Interviewer: Which surface of the target does this nanobody cover?

Designer: A helix and the loop that follows it, near the N-terminus of a cytochrome b5 heme-binding domain-containing protein. The structures, and every verdict on binding drawn from them, are computed rather than measured.

Interviewer: Here is the target: MKEFTREELAQFDGQNGNKAYVAVKGVVYDVTGNAHWQAGEHHGVLAGKDVTEALSHSPHGDSVLAGLEKVGTLKD

And the starting nanobody: QVQLVESGGGLVRTGGSLRLSCAASGSSLRKYPVKWYRQAPGLQREWIATIDILDDVNYASSVEGRFTGSRENEETVYLYLNNLEPEDTAVYYCEVRVVSENRNYWGQGTQVTVSS

The two are predicted to dock like this:
């Protein structure tokens, strides 16, 4: 699996033909086309970022990660 | 300070093929997604392909199956245009966004003209 830097992850923001990726607890997921991440956004939380803290405030918690493709890890 | 130059455009008959190049002058493109856009006369610029840093390529539905993008090396990417139709007539641009600079770099474009 690929190790993403934060700079690399930021390129997957769901905009202008980019795939949408998010990192949660060090794991990078492909959320492109996911109903919760339309246009690279989920309740003001943007794709291309580590969203661990933002997602911890969601009523869905980590359940939104179920079934998403893991595409790598986030490098510290 | 990424300088991009597109090339490979020209006049071609319907059903023909062209290979476009996007080359960085003195810079590496390996760290950046490279996007292709086109603009036909009187229309808005249209995104058509993205070559990401993993060398995966996403296409607009209008060109999927006919156009193929690839990264040749650290300084050059290609866009192969196959089965060209008159509606593919446009100026084709490549674009790179450098997030650390919050800046988009564009080439000057290369003209593709498809005759019937």
């Amino acid at each position: 699996m690929k190790e993403f830097t934060r700079e690399e992850l930021a390129q997957f923001d769901g905009q202008n033909g980019n795939k949408a990726y998010v990192a949660v607890k060090g794991v990078v997921y492909d959320v492109t086309g996911n109903a919760h991440w339309q246009a690279g956004e989920h309740h003001g939380v943007l794709a291309g970022k580590d969203v661990t803290e933002a997602l911890s405030h969601s009523p869905h918690g980590d359940s939104v990660l179920a079934g998403l493709e893991k595409v790598g890890t986030l490098k510290d | 300070q990424v300088q991009l130059v597109e090339s490979g455009g020209g006049l071609v008959r319907t059903g023909g093929s062209l290979r476009l190049s996007c080359a960085a002058s003195g810079s590496s493109l390996r760290k950046y997604p490279v996007k292709w856009y086109r603009q036909a006369p009187g229309l808005q610029r249209e995104w058509i392909a993205t070559i990401d840093i993993l060398d995966d390529v996403n296409y607009a539905s209008s060109v999927e199956g006919r156009f193929t993008g690839s990264r040749e090396n650290e300084e050059t990417v290609y866009l192969y245009l196959n089965n060209l139709e008159p509606e593919d007539t446009a100026v084709y641009y490549c674009e790179v966004r450098v997030v650390s600079e919050n800046r988009n770099y564009w080439g000057q474009g290369t003209q593709v003209t498809v005759s019937s």

Numbering runs sequentially along each chain, with no antibody scheme, and all mutations are in the binder. The first trial pairs P33N in CDR1 with I53K in CDR2. The proline touches target Q11, and the isoleucine target E8, Q11 and F12. What is the net effect?

Designer: Essentially none is predicted, so the starting design remains the current lead. N33 hydrogen-bonds to target Q11 and N18, while K53 forms a salt bridge with target E8 and reaches E3 and F4. Extra contacts need not make a better design.

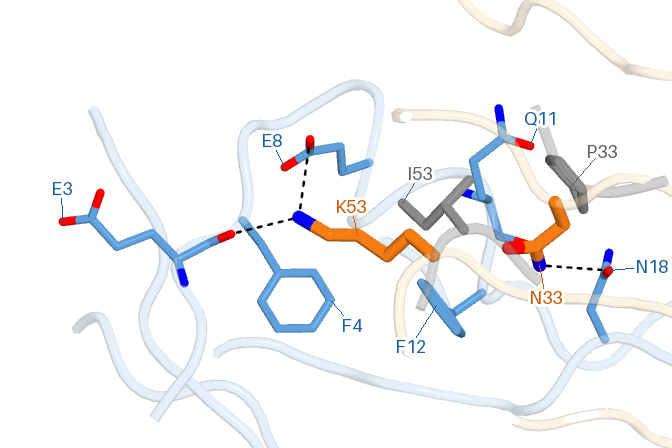
P33N and I53K near target E8, Q11, F12 and N18, with old side chains gray, new ones orange and target residues blue. Throughout, dashed lines are the polar contacts of just the one model drawn; the text follows the consensus of the predictions, so the two can differ.

Interviewer: Binder K35 hydrogen-bonds to target N16 and N18, and binder D56 forms a salt bridge with target K19. How does K35H with D56W compare with the current lead?

Designer: It falls short in predicted affinity, and its placement is uncertain. Losing either set of polar contacts could be responsible.

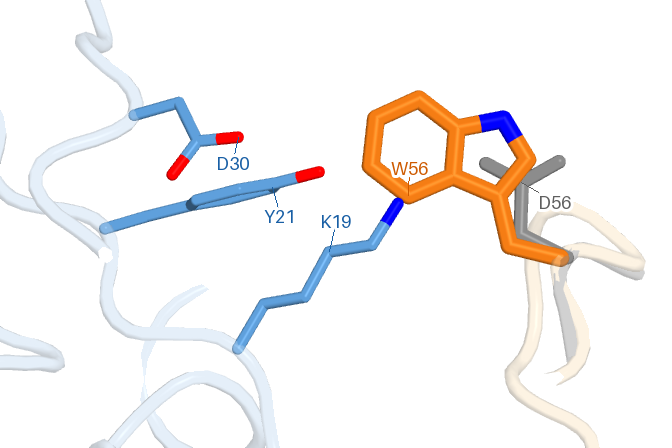
D56W laid onto the earlier design's pose, near target K19, Y21 and D30.

Interviewer: N58, in CDR2, hydrogen-bonds to the backbone of target G17 and touches K19. What does N58F do?

Designer: Predicted binding weakens, and no reliable arrangement emerges. This design may depend on that hydrogen bond, which a phenyl ring cannot make.

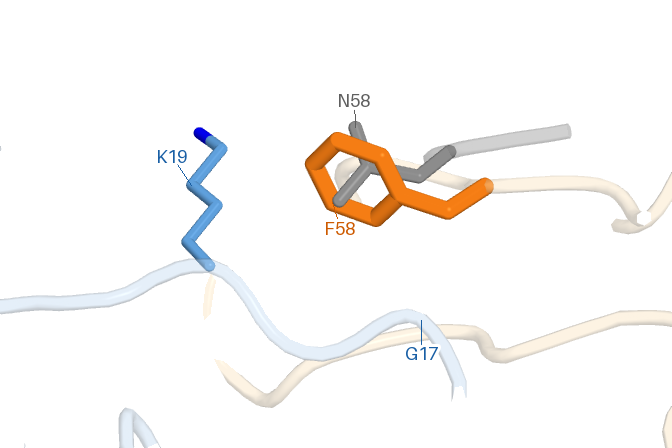
N58F beside target G17 and K19.

Interviewer: D52, also in CDR2, rests against target F12. Is D52N predicted to bind more strongly?

Designer: No, it is expected to bind more weakly. There are no trustworthy contacts to explain why.

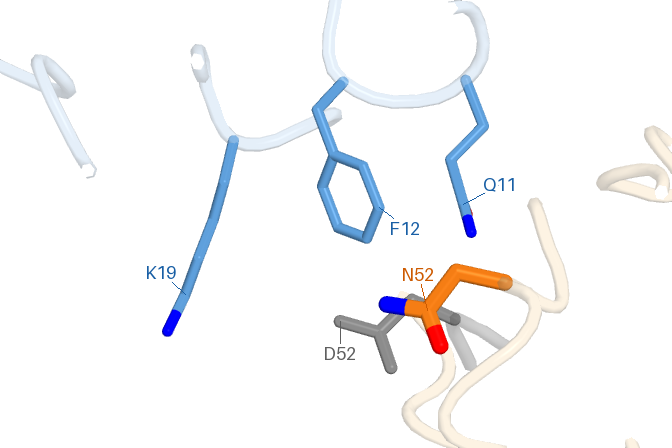
D52N among target Q11, F12 and K19.

Interviewer: Should P33K, replacing the proline against target Q11, be avoided?

Designer: Yes, modelled binding drops, and the pose is unsettled. A long, charged side chain may fit poorly so close to the helix.

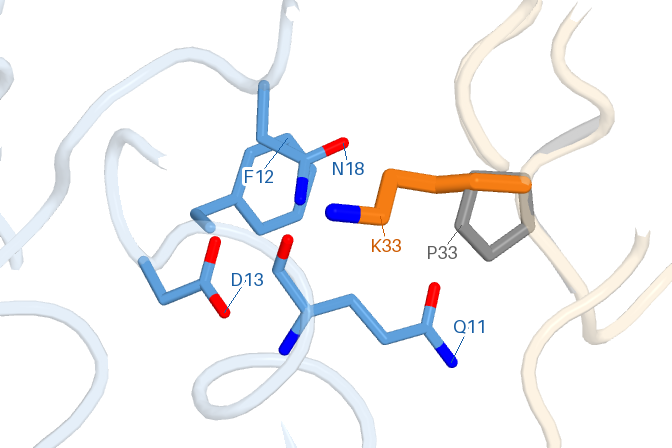
P33K laid onto the earlier design's pose, near target Q11, F12, D13 and N18.

Interviewer: K35N shortens the CDR1 side chain that bonds to target N16 and N18. What is the net effect?

Designer: A predicted loss in binding. The complex is too uncertain to read, but asparagine may lack the reach or charge that suits this loop, as histidine may too.

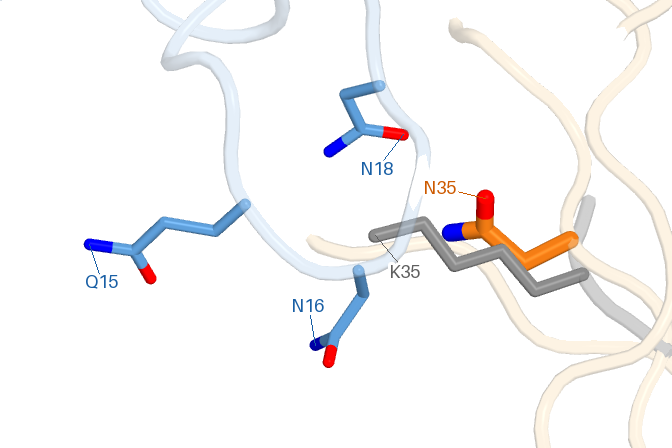
K35N facing target Q15, N16 and N18.

Interviewer: How does P33A, again at the proline touching target Q11, compare with the current lead?

Designer: It outperforms it in the prediction and becomes the current lead. The A33 backbone hydrogen-bonds to target Q11, and binder V99 now meets target A10. Replacing proline frees a backbone NH, and alanine probably supplies it without lysine's bulk. Asparagine also makes a backbone bond, but I53K obscures its own effect.

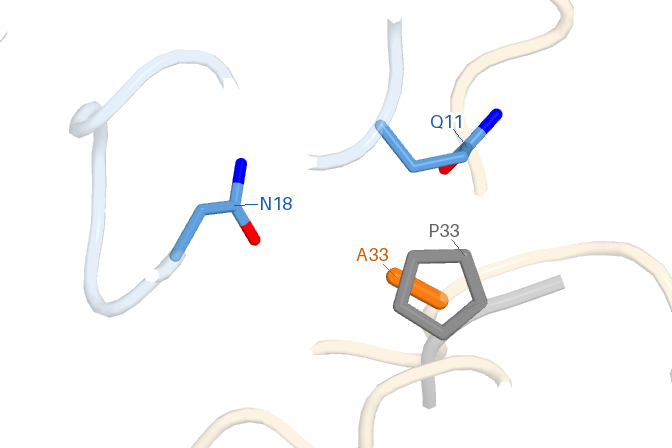
P33A beside target Q11 and N18.

Interviewer: L54, in CDR2, lies against target K2 and F12. What follows from L54E?

Designer: Predicted binding is about unchanged, so leucine stays. The glutamate still touches target F12, hydrogen-bonds to Y21 and pairs with K19, as binder D52 now does too. These gains may only offset the cost of partly burying a charge.

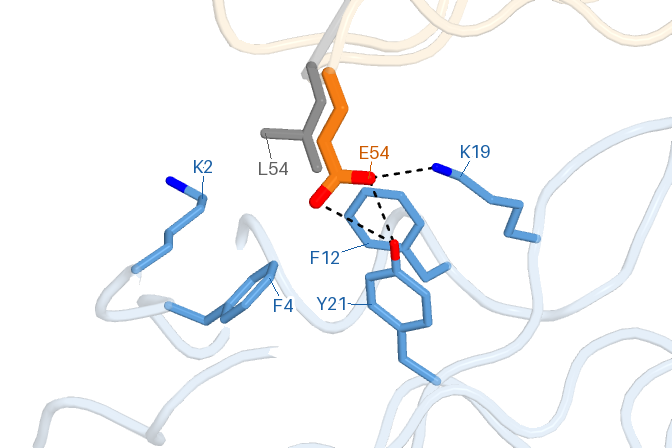
L54E among target K2, F12, K19 and Y21.

Interviewer: Binder D52 touches target F12, and binder I53 touches target E8 and F12. Is D52N with I53L predicted to bind more strongly?

Designer: Yes, and both mutations are carried forward. N52 stays on target F12, while L53 spans target E8, Q11 and F12. Binder K31 and Y32 settle against the helix, though binder K35 loses its bond to target N18. D52N alone hurts the starting design, so its effect may depend on A33 or L53, or leucine may outweigh it.

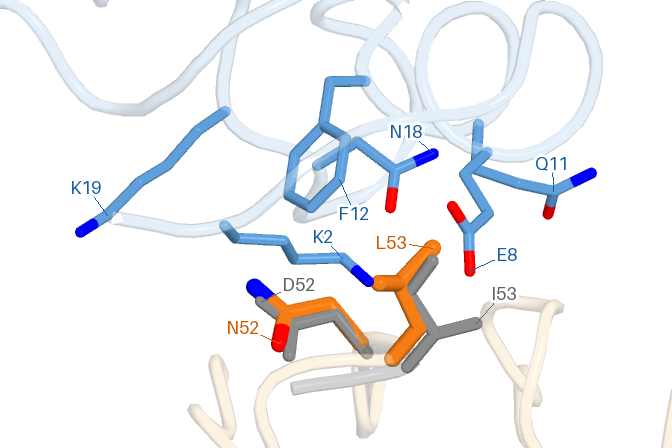
D52N and I53L near target E8, Q11, F12 and N18.

Interviewer: Binder N58 now touches target G17 and bonds to its backbone. Should N58F be avoided in this setting?

Designer: No, it boosts predicted binding and joins the current lead. The ring lies along target G17, N18 and K19. Nearby hydrogen bonds rearrange: binder N52 gains one to target N18, binder K35 trades one to target Q15 for one to N16, and binder W47 loses one to target N16. The same mutation weakens the starting design's prediction, so the intervening changes probably position the ring to use this surface.

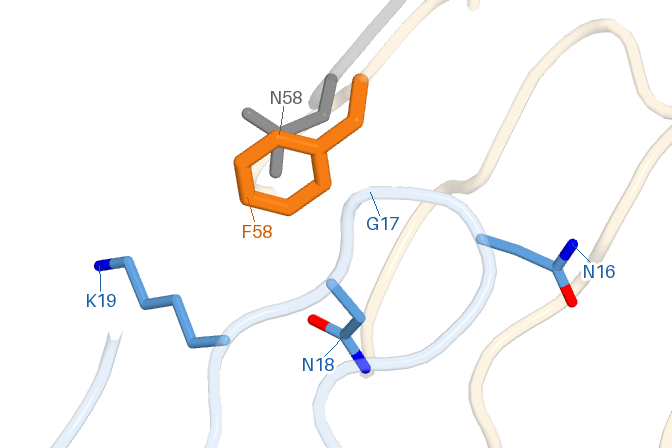
N58F along target N16, G17, N18 and K19.

Interviewer: D55, in CDR2, has no lasting contact with the target. What is the net effect of D55G?

Designer: None to speak of in the prediction, so aspartate stays. Glycine makes no stable contact either, which likely explains the indifference.

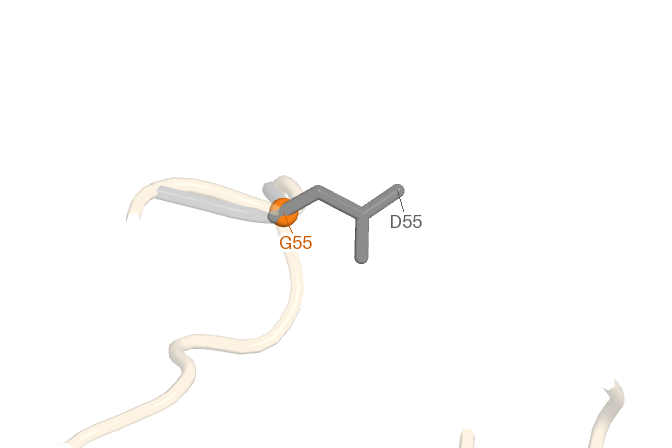
D55G, with no target residue close enough to draw.

Interviewer: Y32, in CDR1, leans on target E7 and Q11. How does Y32I compare with the current lead?

Designer: It falls far short in predicted affinity, with no dependable placement. A smaller, branched side chain probably cannot cover the helix as the flat ring does.

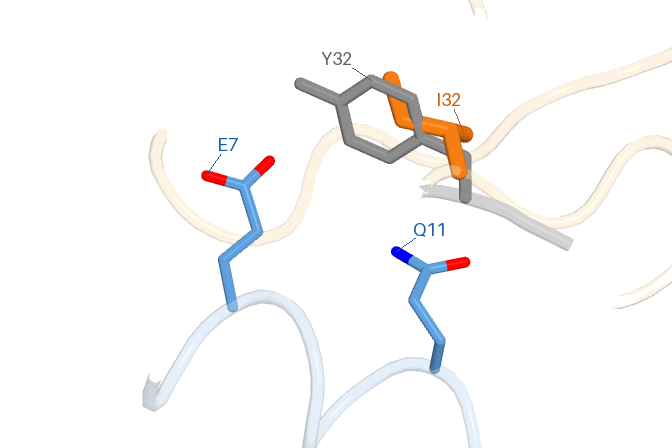
Y32I beside target E7 and Q11.

Interviewer: T50, in CDR2, hydrogen-bonds to the backbone of target N16 and touches N18. What does T50S do?

Designer: Modelled binding becomes much weaker, and the pose is uncertain. Serine keeps the hydroxyl, so threonine's methyl group may be needed to fill space or orient that bond.

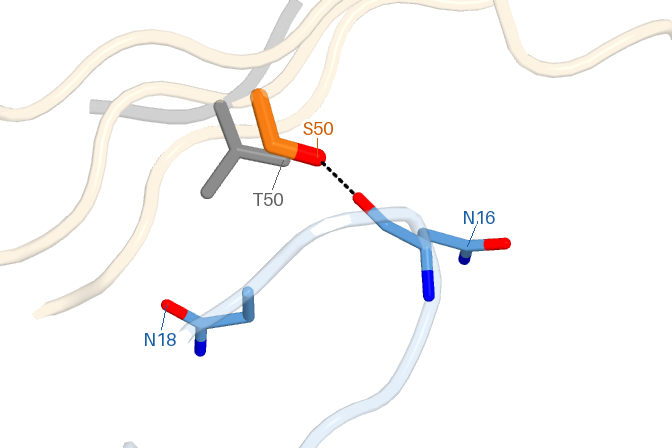
T50S next to target N16 and N18.

Interviewer: N104, in CDR3, makes no consistent target contact. Is N104D predicted to bind more strongly?

Designer: No, it appears comparable and is not kept. Aspartate does not engage the target either. Binder K35 loses a hydrogen bond to target N16, apparently at little cost.

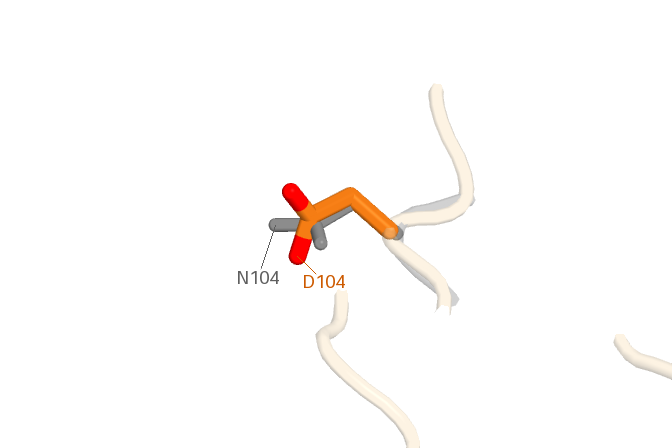
N104D, with no target residue within drawing range.

Interviewer: Binder F58 covers target G17 through K19, and the backbone of R97, in CDR3, bonds to target Q11. Should F58M with R97D be avoided?

Designer: Yes, predicted binding drops sharply. M58 touches only target K19, and D97 disengages. Binder K31 and Y32 lose their packing on the helix, although K31 gains a backbone bond to target Q11. Both sides of the interface seem disturbed, and neither mutation can be blamed alone.

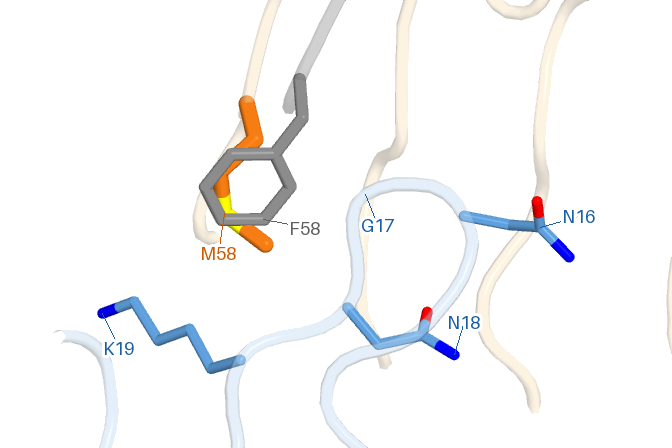
F58M along target N16, G17, N18 and K19.

Interviewer: What is the net effect of T50V with R97G? The threonine meets target N16 and N18, and the arginine's backbone holds target Q11.

Designer: A large predicted loss. G97 keeps the backbone bond, but V50 only grazes target N16 and N18, and binder K35 and W47 lose contacts with that loop. Valine's missing hydroxyl is a plausible cause, though glycine may also loosen CDR3.

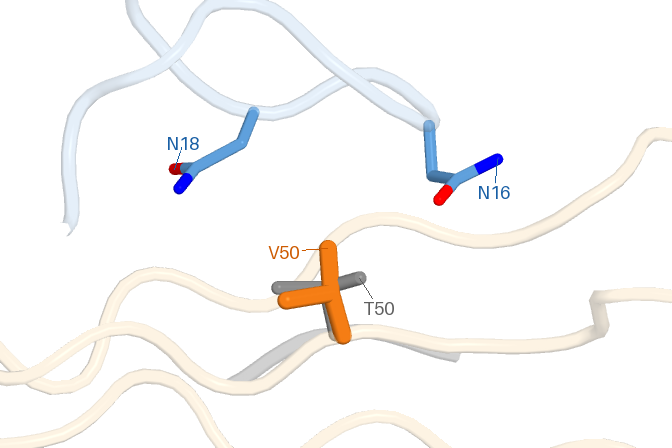
T50V next to target N16 and N18.

Interviewer: T50Y replaces that same threonine, and L53I the leucine against target E8, Q11 and F12. How does the pair compare with the current lead?

Designer: Its predicted affinity is far lower, and its contacts cannot be read reliably. Tyrosine may crowd the target loop, but the return to isoleucine could contribute.

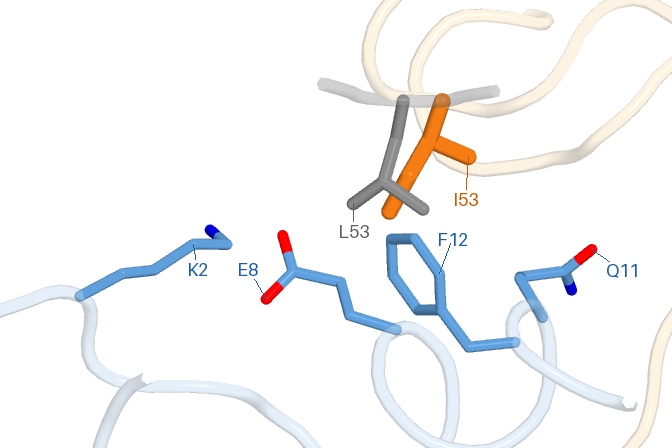
L53I among target K2, E8, Q11 and F12.

Interviewer: What follows from L53E with F58R, replacing the leucine on the target helix and the ring on target G17 through K19?

Designer: Computed binding becomes much weaker, with no settled arrangement. Both hydrophobic side chains become charged: glutamate may repel target E8, and arginine target K19.

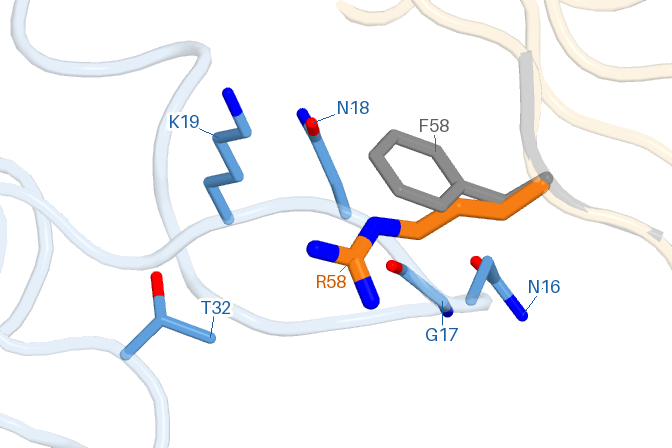
F58R laid onto the earlier design's pose, near target N16, G17, N18 and K19.

Interviewer: K31, in CDR1, touches target E8, and binder F58 lies on the target loop. Is K31R with F58D predicted to bind more strongly?

Designer: No, it is expected to bind far more weakly, and its position is unclear. Trading the ring for a small charged group seems the harsher change, but this trial cannot separate the two.

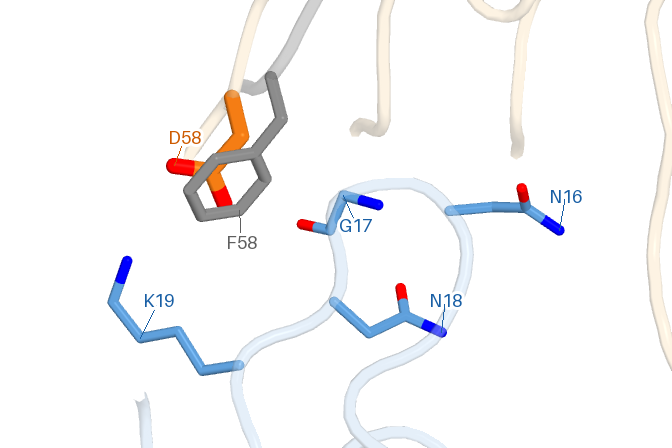
F58D beside target N16, G17, N18 and K19.

Interviewer: Which design is best overall?

Designer: The one carrying P33A, D52N, I53L and N58F. It is predicted to bind far better than the start, with a confidently modelled interface.

Its sequence is: QVQLVESGGGLVRTGGSLRLSCAASGSSLRKYAVKWYRQAPGLQREWIATINLLDDVFYASSVEGRFTGSRENEETVYLYLNNLEPEDTAVYYCEVRVVSENRNYWGQGTQVTVSS

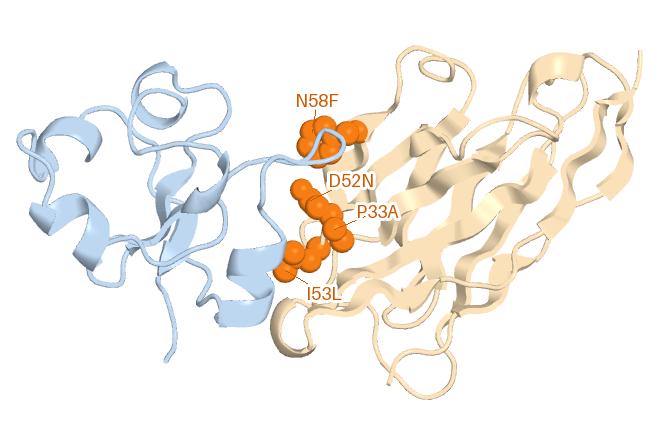
The whole final complex, with the target pale blue, the binder pale orange and side chains that differ from the start as orange spheres.

Interviewer: What does this target want from a binder?

Designer: Along target E7, E8, Q11 and F12, the predictions favor an aromatic ring at binder position 32, a small residue with a free backbone NH at 33, and leucine at 53 alongside asparagine at 52. CDR3 adds backbone hydrogen bonds to target E7 and Q11.

On the target loop from N16 to K19, they favor lysine at binder position 35, threonine at 50 with both its hydroxyl and its methyl, and phenylalanine at 58 once the other three mutations are in place. Framework residues Y37 and W47 also meet that loop. Binder positions 54, 55 and 104 tolerate the substitutions tried.

The predictions argue against lysine at 33, shortening K35, and replacing Y32 or T50. Variants with a charge at 58 or glutamate at 53 also fare badly, though only paired mutations show this. A mutation that hurts one design can still deserve another trial once its neighbors change.